# Mutating a minibinder against a VCBS repeat-containing protein

The target was a VCBS repeat-containing protein from a Gemmatimonadota bacterium.

Target sequence (possibly a single domain): MAAGRVSVRWLANLALWSCFPLALSACAPDAASPPPPAELSAAVLRAATYTSQWVDEGEVRLENGLFEDADRRIMVFFLPEYAAGDLDGDGAPDAAVLLATTTGGSGTFHDLAAVLNRDGEPENAATFFLGDRVTVERIRIIGGEIQLDLVMHGPADPMCCPSVQATRRFRLVAGDLVESDAPAPEAESEP

Starting binder sequence: DDEDLSDFEDDFELLRRVVKLYNEGRNDRLVEVMRANKGEIPEALQEFVFFFKDEGEKIYEKV

Folding the sequences together gives this model.
Amino acid sequence: MAAGRVSVRWLANLALWSCFPLALSACAPDAASPPPPAELSAAVLRAATYTSQWVDEGEVRLENGLFEDADRRIMVFFLPEYAAGDLDGDGAPDAAVLLATTTGGSGTFHDLAAVLNRDGEPENAATFFLGDRVTVERIRIIGGEIQLDLVMHGPADPMCCPSVQATRRFRLVAGDLVESDAPAPEAESEP
Amino acid sequence: DDEDLSDFEDDFELLRRVVKLYNEGRNDRLVEVMRANKGEIPEALQEFVFFFKDEGEKIYEKV
Repeated sequence: MAAGRVSVRWLANLALWSCFPLALSACAPDAASPPPPAELSAAVLRAATYTSQWVDEGEVRLENGLFEDADRRIMVFFLPEYAAGDLDGDGAPDAAVLLATTTGGSGTFHDLAAVLNRDGEPENAATFFLGDRVTVERIRIIGGEIQLDLVMHGPADPMCCPSVQATRRFRLVAGDLVESDAPAPEAESEP
Repeated sequence: DDEDLSDFEDDFELLRRVVKLYNEGRNDRLVEVMRANKGEIPEALQEFVFFFKDEGEKIYEKV
């Protein structure tokens, strides 16, 4: 009765199964509409590879925001402030990142890194040396421009207590971070 | 004063410990480390306080 009765309906079901694989292959939507670019997460940026002038290899790969080489007493670490935005005009949200490097007691060097978003994969396109012991209060990307809000010493400031705010501005141009010296635009002329 | 000197002979080791505690989310231990080094905090570590935007002001004031 049930076990021996395989009706014509069962054969028709086999024919439908044959059509399913062809339909899936022929109708795959991935060819019609690619997904939007993925954002670079903090976890991805904290694990990325960065160009570094402070190591002989020319680059470091961070692990949870840290690279260390105890034999050479080198440490490179990811600073918590970073910005997301389109740096190269391709519509993918890129990142501007701050890195600190110490070389065993000679100081703490700060670098600005531009990280391009290549389909969710980080690519460090350029790195710019900001200086020794730089104080960055805020980093933003506005209209493709990286803006760093810094605190500097004024002529009357004690060494403990800088009070002069300044903004440094950078764009990614042909694979380099290029600093702008243009004066800050008036509010009505800002883009 | 063994905490002020013997634990942190140079800026590298102090900064390494601070970064590791930060990565582990141990702000309670960061306050202890900063207090143990009161008056001997190197300039590079003072800039590191900005890693803890809200907590950094608290840590720096208490140090």

All structures and binding effects described here were predicted by computation, and none was measured.

## The binder's helices near target Arg73, Phe77 and Arg133

The first step changed binder Phe12 to Asp and Glu47 to Thr. Phe12, in helix 1, had rested against target Arg73, Ile74, Met75, Thr102 and Gly104, while Glu47, in helix 3, lay against target Arg133. Predicted binding was reduced, so the starting design remained the current lead. The variant could not be placed reliably on the target, and this step alone could not separate the two mutations.

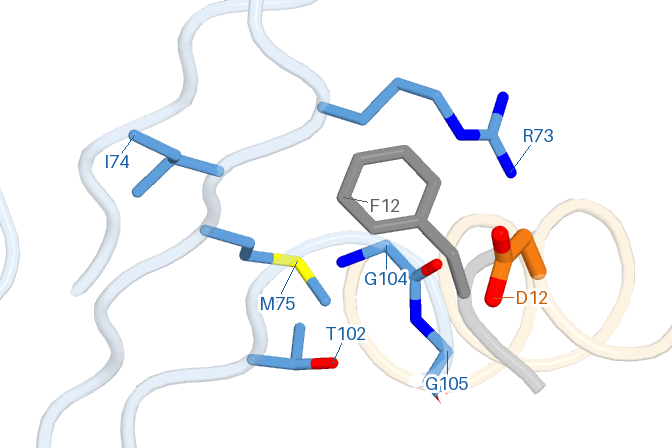
Binder Phe12 to Asp, overlaid on the earlier pose, with the old side chain gray, the new one orange and target residues, including Arg73, Ile74 and Met75, blue. The close-ups each come from a single predicted structure, whose polar contacts are dashed; the text goes by what most predictions agree on, which may be fewer bonds.

The second step made Phe12 to Asp alone, removing the same ring from the target patch around Ile74 and Met75. The predicted effect was negative, again with no dependable binding position. This mutation was therefore enough to do harm, probably because it put a charge that prefers water where a large nonpolar group had covered the target.

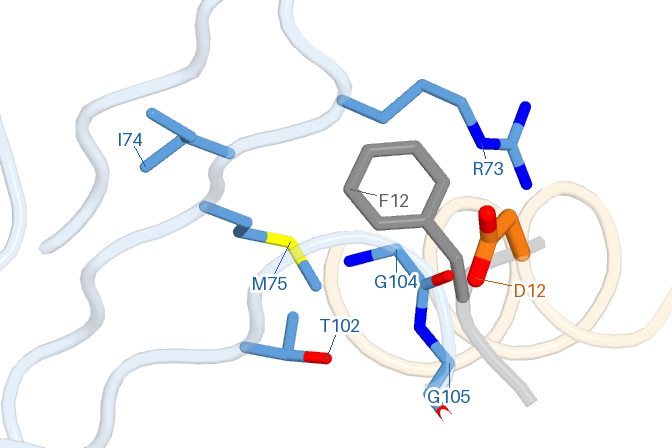
Binder Phe12 to Asp, overlaid on the earlier pose beside target Arg73, Ile74, Met75 and Thr102.

Next came binder Glu13 to Gln and Phe48 to Val. Glu13 had formed a salt bridge from helix 1 to target Arg73, and Phe48, in helix 3, had touched target Phe77. Predicted binding was essentially unchanged, and the pair was not kept. Neither new residue held a steady contact, but binder Phe12 reached target Ala70 and binder Lys53 gained a hydrogen bond to the backbone of target Glu137. Either the lost contacts mattered little or the gains offset them.

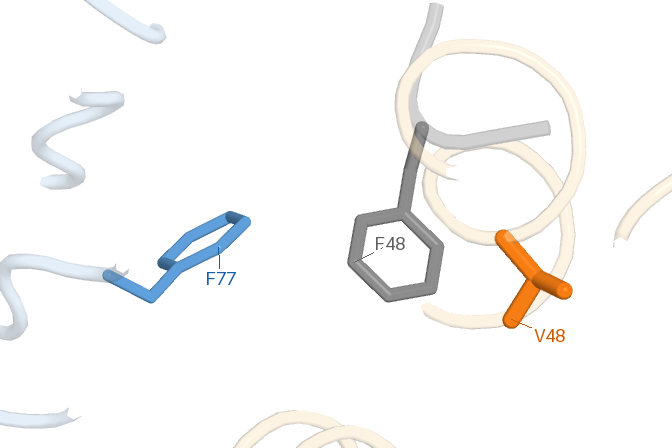
Binder Phe48 to Val beside target Phe77.

Binder Ala44 to Phe enlarged a helix 3 residue that had only grazed target Thr108. The mutation was predicted to be harmful and was dropped. No trustworthy complex emerged, so the cause was uncertain, but there may have been too little room for a ring.

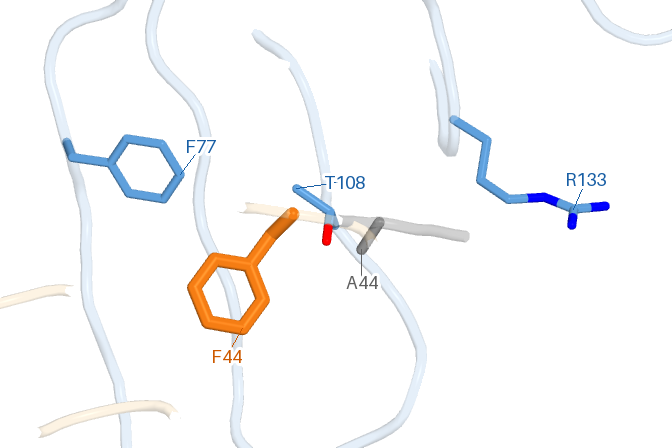
Binder Ala44 to Phe near target Phe77, Thr108 and Arg133.

The following step combined Ala44 to Ile, at that same spot by target Thr108, with Asp10 to Val, in a binder loop where Asp10 had formed a salt bridge with target Arg73. Predicted affinity was lower, and the current lead stood. The binder's placement was again unclear. Crowding at position 44 would fit both larger residues tried there, although removing the charge of Asp10 could also explain this result.

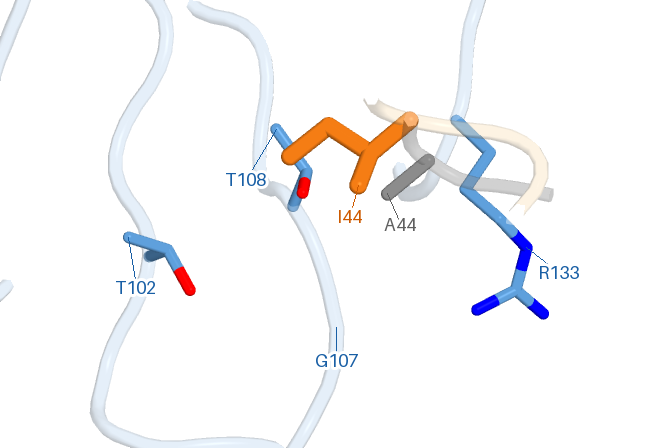
Binder Ala44 to Ile, overlaid on the earlier pose near target Thr102, Thr108 and Arg133.

## Target Glu68 and binder positions outside the interface

Binder Arg16 to Lys altered a helix 1 residue that had paired with target Glu68 and leaned on target Met75. Predicted binding was improved, and the variant became the current lead. Lys16 preserved both interactions and also packed against Glu68, while binder Asn23 lost its hydrogen bond to target Arg46. Lysine may have fitted this site more neatly while still supplying the positive charge.

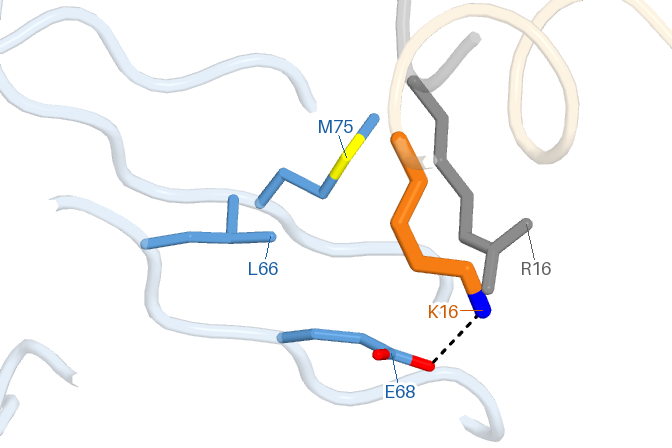
Binder Arg16 to Lys beside target Leu66, Glu68 and Met75.

Glu32 to Lys, in the binder's helix 2, was then paired with Ile41 to Tyr, in a loop. Neither original residue had made lasting contact with the target. The predicted effect was positive, and both mutations joined Lys16 in the current lead. The new residues made no lasting contact either, but binder Glu47 now formed a salt bridge with target Arg133. The benefit may have been indirect, and the contacts did not reveal which mutation supplied it.

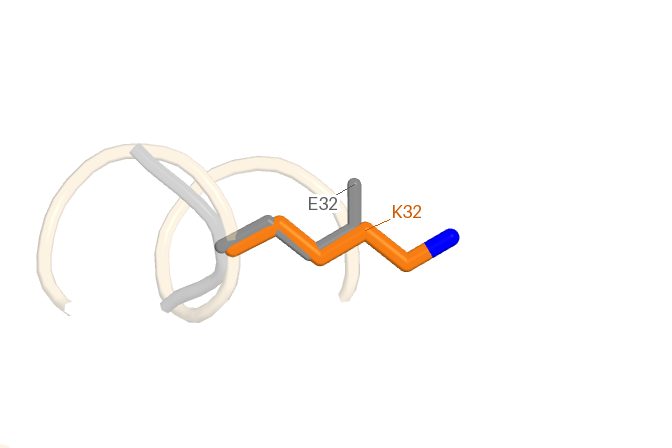
Binder Glu32 to Lys, with no target residue near enough to be drawn.

## The strand surface around target Phe77

The next step made binder Leu15 to Thr and Phe51 to Tyr. Leu15, in helix 1, had covered target Met75 and Phe77, while Phe51, in helix 3, had touched target Phe77, Leu79, Ala100, Thr108 and His110. Predicted affinity was much lower, and the pair was discarded. Thr15 retained only Met75, Tyr51 retained only Thr108 and His110, and binder Phe50 came away from target Arg133. Both mutations brought hydroxyl groups to a largely nonpolar surface, so either could have disturbed the packing.

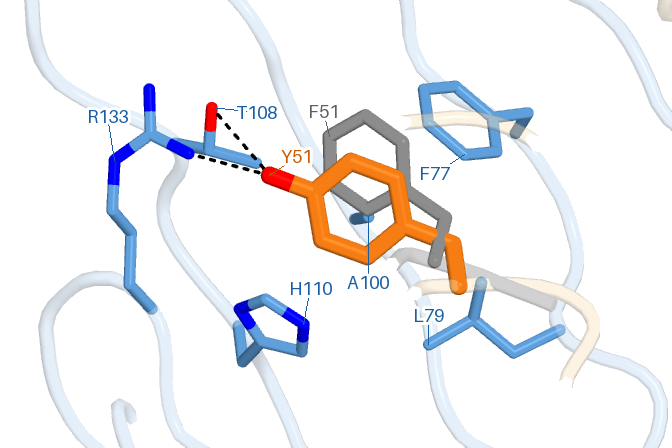
Binder Phe51 to Tyr among target Phe77, Leu79, Ala100, Thr108 and His110.

Val19 to Tyr and Asn23 to Tyr followed, both in the binder's helix 1. Val19 had touched target Phe77, and Asn23 had sat against target Asn64, making hydrogen bonds that involved the backbone. Together they were predicted to be very harmful and were not adopted. Tyr19 reached target Leu66, Met75 and Phe77, while Tyr23 met target Arg46, Asn64, Gly65 and Phe78 and hydrogen-bonded to the Phe78 backbone. Binder Phe52 also gained target Leu79. However, binder Leu15, Phe50 and Phe51 lost target Met75, Arg133 and Ala100, respectively. The bulky rings may have won their contacts by shifting the binder out of a better fit.

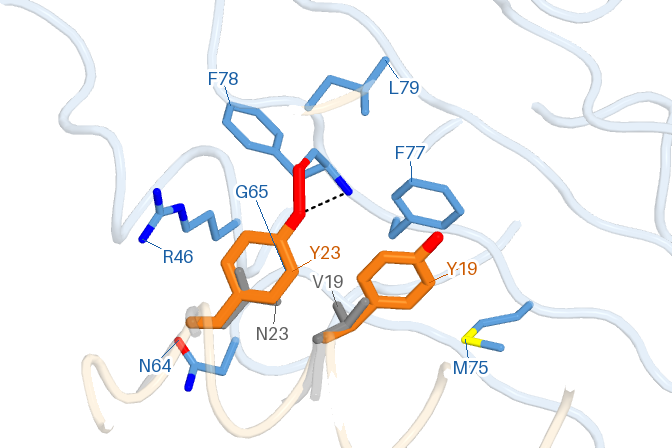
Binder Val19 to Tyr and Asn23 to Tyr near target Arg46, Asn64, Met75, Phe77 and Phe78.

## Around target Arg133, Arg73 and Glu81

Binder Phe50 to Glu replaced a helix 3 ring that had lain against target Arg133. Predicted binding was reduced, so Phe50 stayed. Although glutamate could in principle pair with arginine, Glu50 found no stable partner. Packing a flat ring against the arginine appeared more useful here than offering an opposite charge.

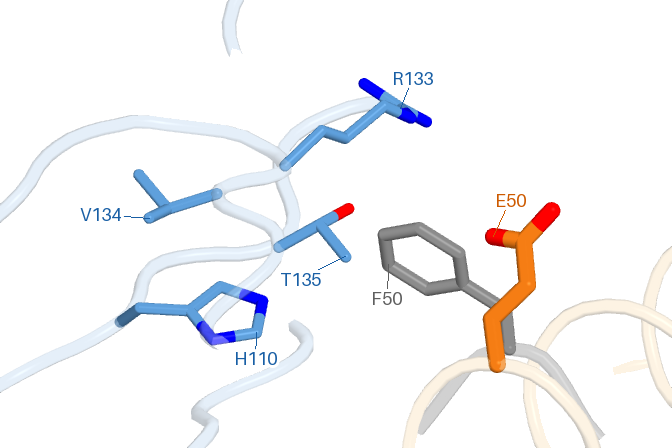
Binder Phe50 to Glu near target His110, Arg133 and Thr135.

Phe50 to Arg then put a positive side chain in place of the same ring on target Arg133. The predicted effect was strongly negative, leaving the current lead in place. Arg50 touched target Thr135 but sat close to Arg133, and binder Asn23 lost its packing and a backbone hydrogen bond with target Asn64. Repulsion between like charges probably added to the cost of losing the ring.

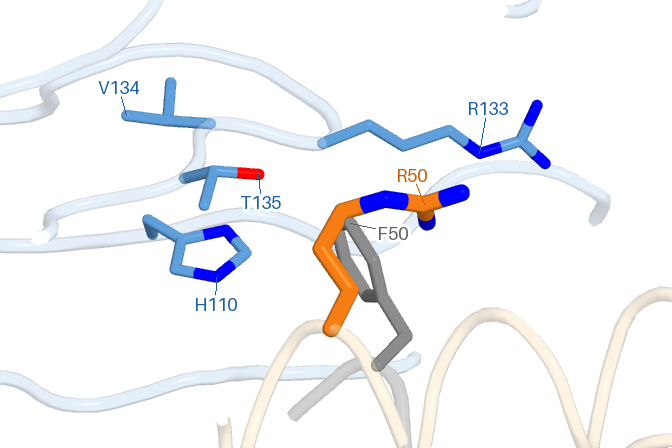
Binder Phe50 to Arg near target His110, Arg133 and Thr135.

Another step combined binder Phe12 to Glu with Glu47 to Leu. In the current lead, Phe12 contacted target Glu68, Arg73, Ile74 and Met75, and Glu47 held the salt bridge to target Arg133. Predicted affinity was far lower, and neither mutation was kept. The modelling gave no clear bound arrangement. The result echoed the harm from an acidic residue at position 12, though leucine's inability to form the salt bridge may have contributed.

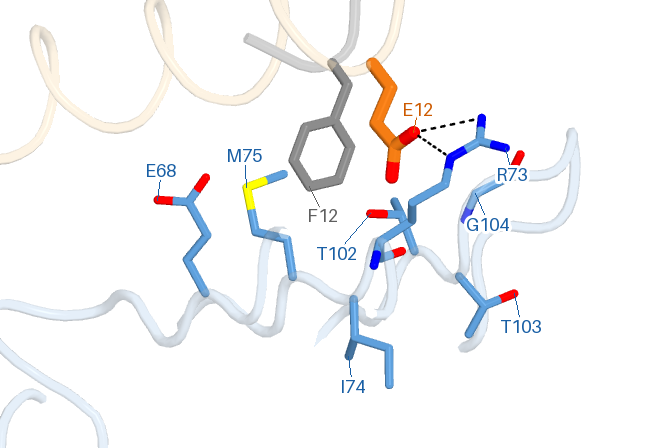
Binder Phe12 to Glu beside target Glu68, Arg73, Ile74 and Met75.

Binder Glu47 to Phe was tried with Lys53 to Val. Glu47 had paired with target Arg133, while Lys53, in a loop, had formed a salt bridge with target Glu81 and a hydrogen bond to the backbone of target Val136, packing against both. Predicted binding was greatly reduced, and the pair was set aside. New contacts could not be assigned with confidence. Removing two salt bridges at once was a plausible cause, with the share of each unknown.

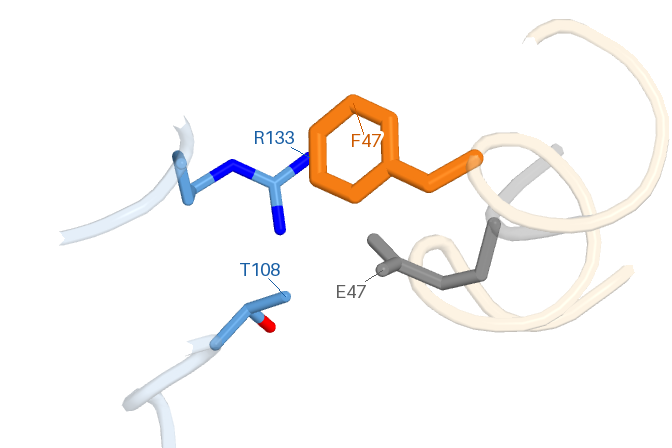
Binder Glu47 to Phe, overlaid on the earlier pose beside target Thr108 and Arg133.

## Binder helix 3 near target Leu79 and His110

Binder Phe51 to Leu changed the residue that spanned target Phe77, Leu79, Ala100, Thr108 and His110. Predicted affinity was much higher, and this variant became the current lead. Leu51 touched only Phe77 and Leu79, but binder Glu47 gained a hydrogen bond to target Thr108 and binder Phe50 gained packing against target His110. The smaller, still nonpolar side chain probably let its neighbors settle more favorably onto the target.

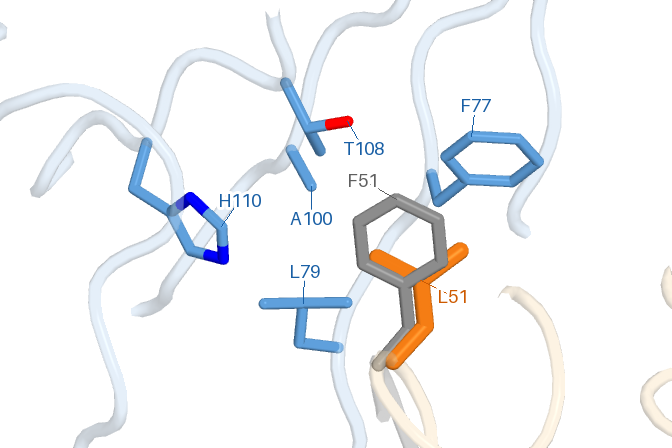
Binder Phe51 to Leu among target Phe77, Leu79, Ala100, Thr108 and His110.

Binder Glu13 to Tyr and Leu51 to Tyr came next. Glu13 had paired with target Arg73, and Leu51 had rested on target Phe77 and Leu79. The combination was predicted to be very harmful and was rejected. Tyr13 traded the salt bridge for contact with target Ala70. Tyr51 touched target Phe77, Ala100, Thr108 and His110, but the newly gained contacts of binder Glu47 and Phe50 vanished, as did that of binder Lys20 with target Leu66. A ring at position 51 may have undone the fit that leucine allowed, though Tyr13 could have shared the blame.

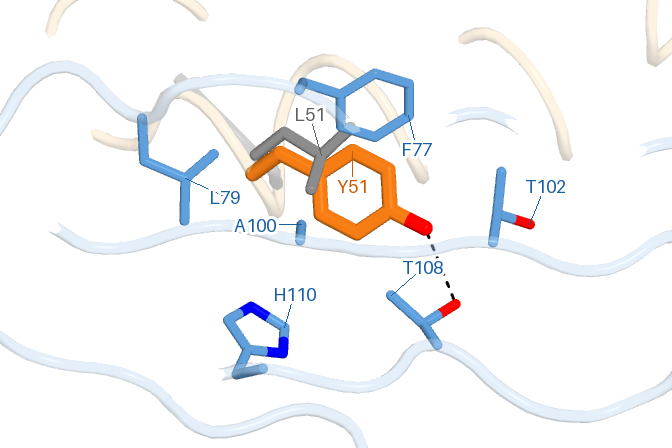
Binder Leu51 to Tyr among target Phe77, Leu79, Ala100, Thr108 and His110.

Binder Phe50 to Asn exchanged the ring that now lay against target His110 and Arg133 for a small, neutral, polar group. The predicted effect was negative, and Phe50 was retained. Asn50 made no persistent contact. As with glutamate and arginine at this position, losing the ring's broad packing surface was a likely cost.

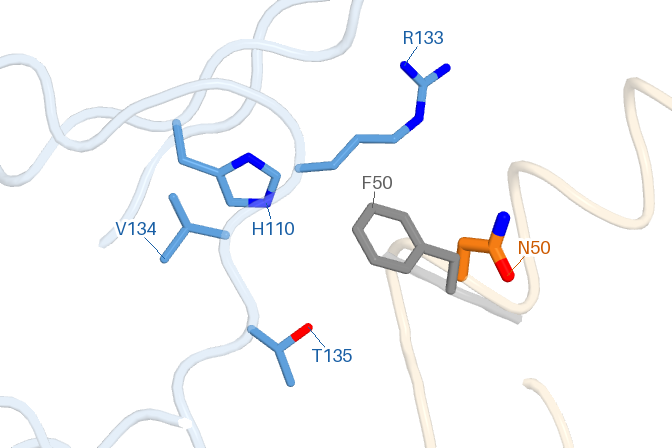
Binder Phe50 to Asn near target His110, Arg133 and Thr135.

## The interface as a whole

The best design carried Arg16 to Lys, Glu32 to Lys, Ile41 to Tyr and Phe51 to Leu. Its predicted binding was greatly improved over the start, and its interface was modelled with confidence.

Final binder sequence: DDEDLSDFEDDFELLKRVVKLYNEGRNDRLVKVMRANKGEYPEALQEFVFLFKDEGEKIYEKV

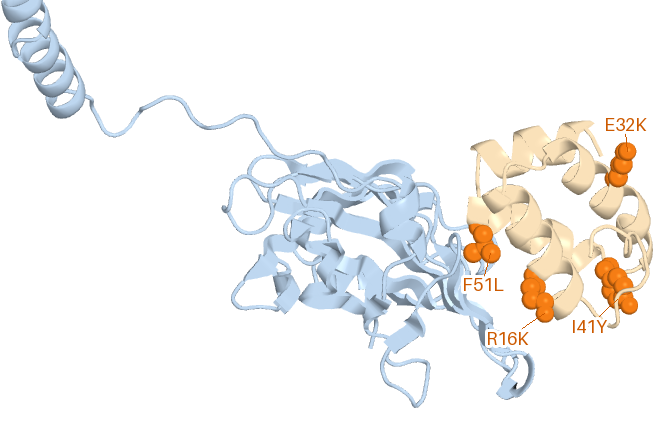
The final complex, with the target pale blue, the binder pale orange and side chains that differ from the start as orange spheres.

The predictions favored nonpolar side chains over the target's Ile74, Met75, Phe77 and Leu79, supplied by binder Phe12, Leu15, Val19 and Leu51. Leucine was preferred to a ring at position 51, whereas position 50 did best with phenylalanine against target His110 and Arg133.

Around that center, the favored design matched charges: binder Asp10 and Glu13 with target Arg73, binder Lys16 with target Glu68, binder Glu47 with target Arg133, and binder Lys53 with target Glu81. Binder Asn23 added hydrogen bonds to target Asn64. Of these positions, only 16 was changed alone, and replacing Glu13 together with Phe48 was predicted to be harmless.

The predictions disfavored an acid at binder position 12, bulk at 44, and polar or charged residues at 50, especially arginine. On the less direct evidence of paired mutations, they also disfavored threonine at 15, tyrosine at 19, 23 or 51, and nonpolar replacements for Glu47 and Lys53.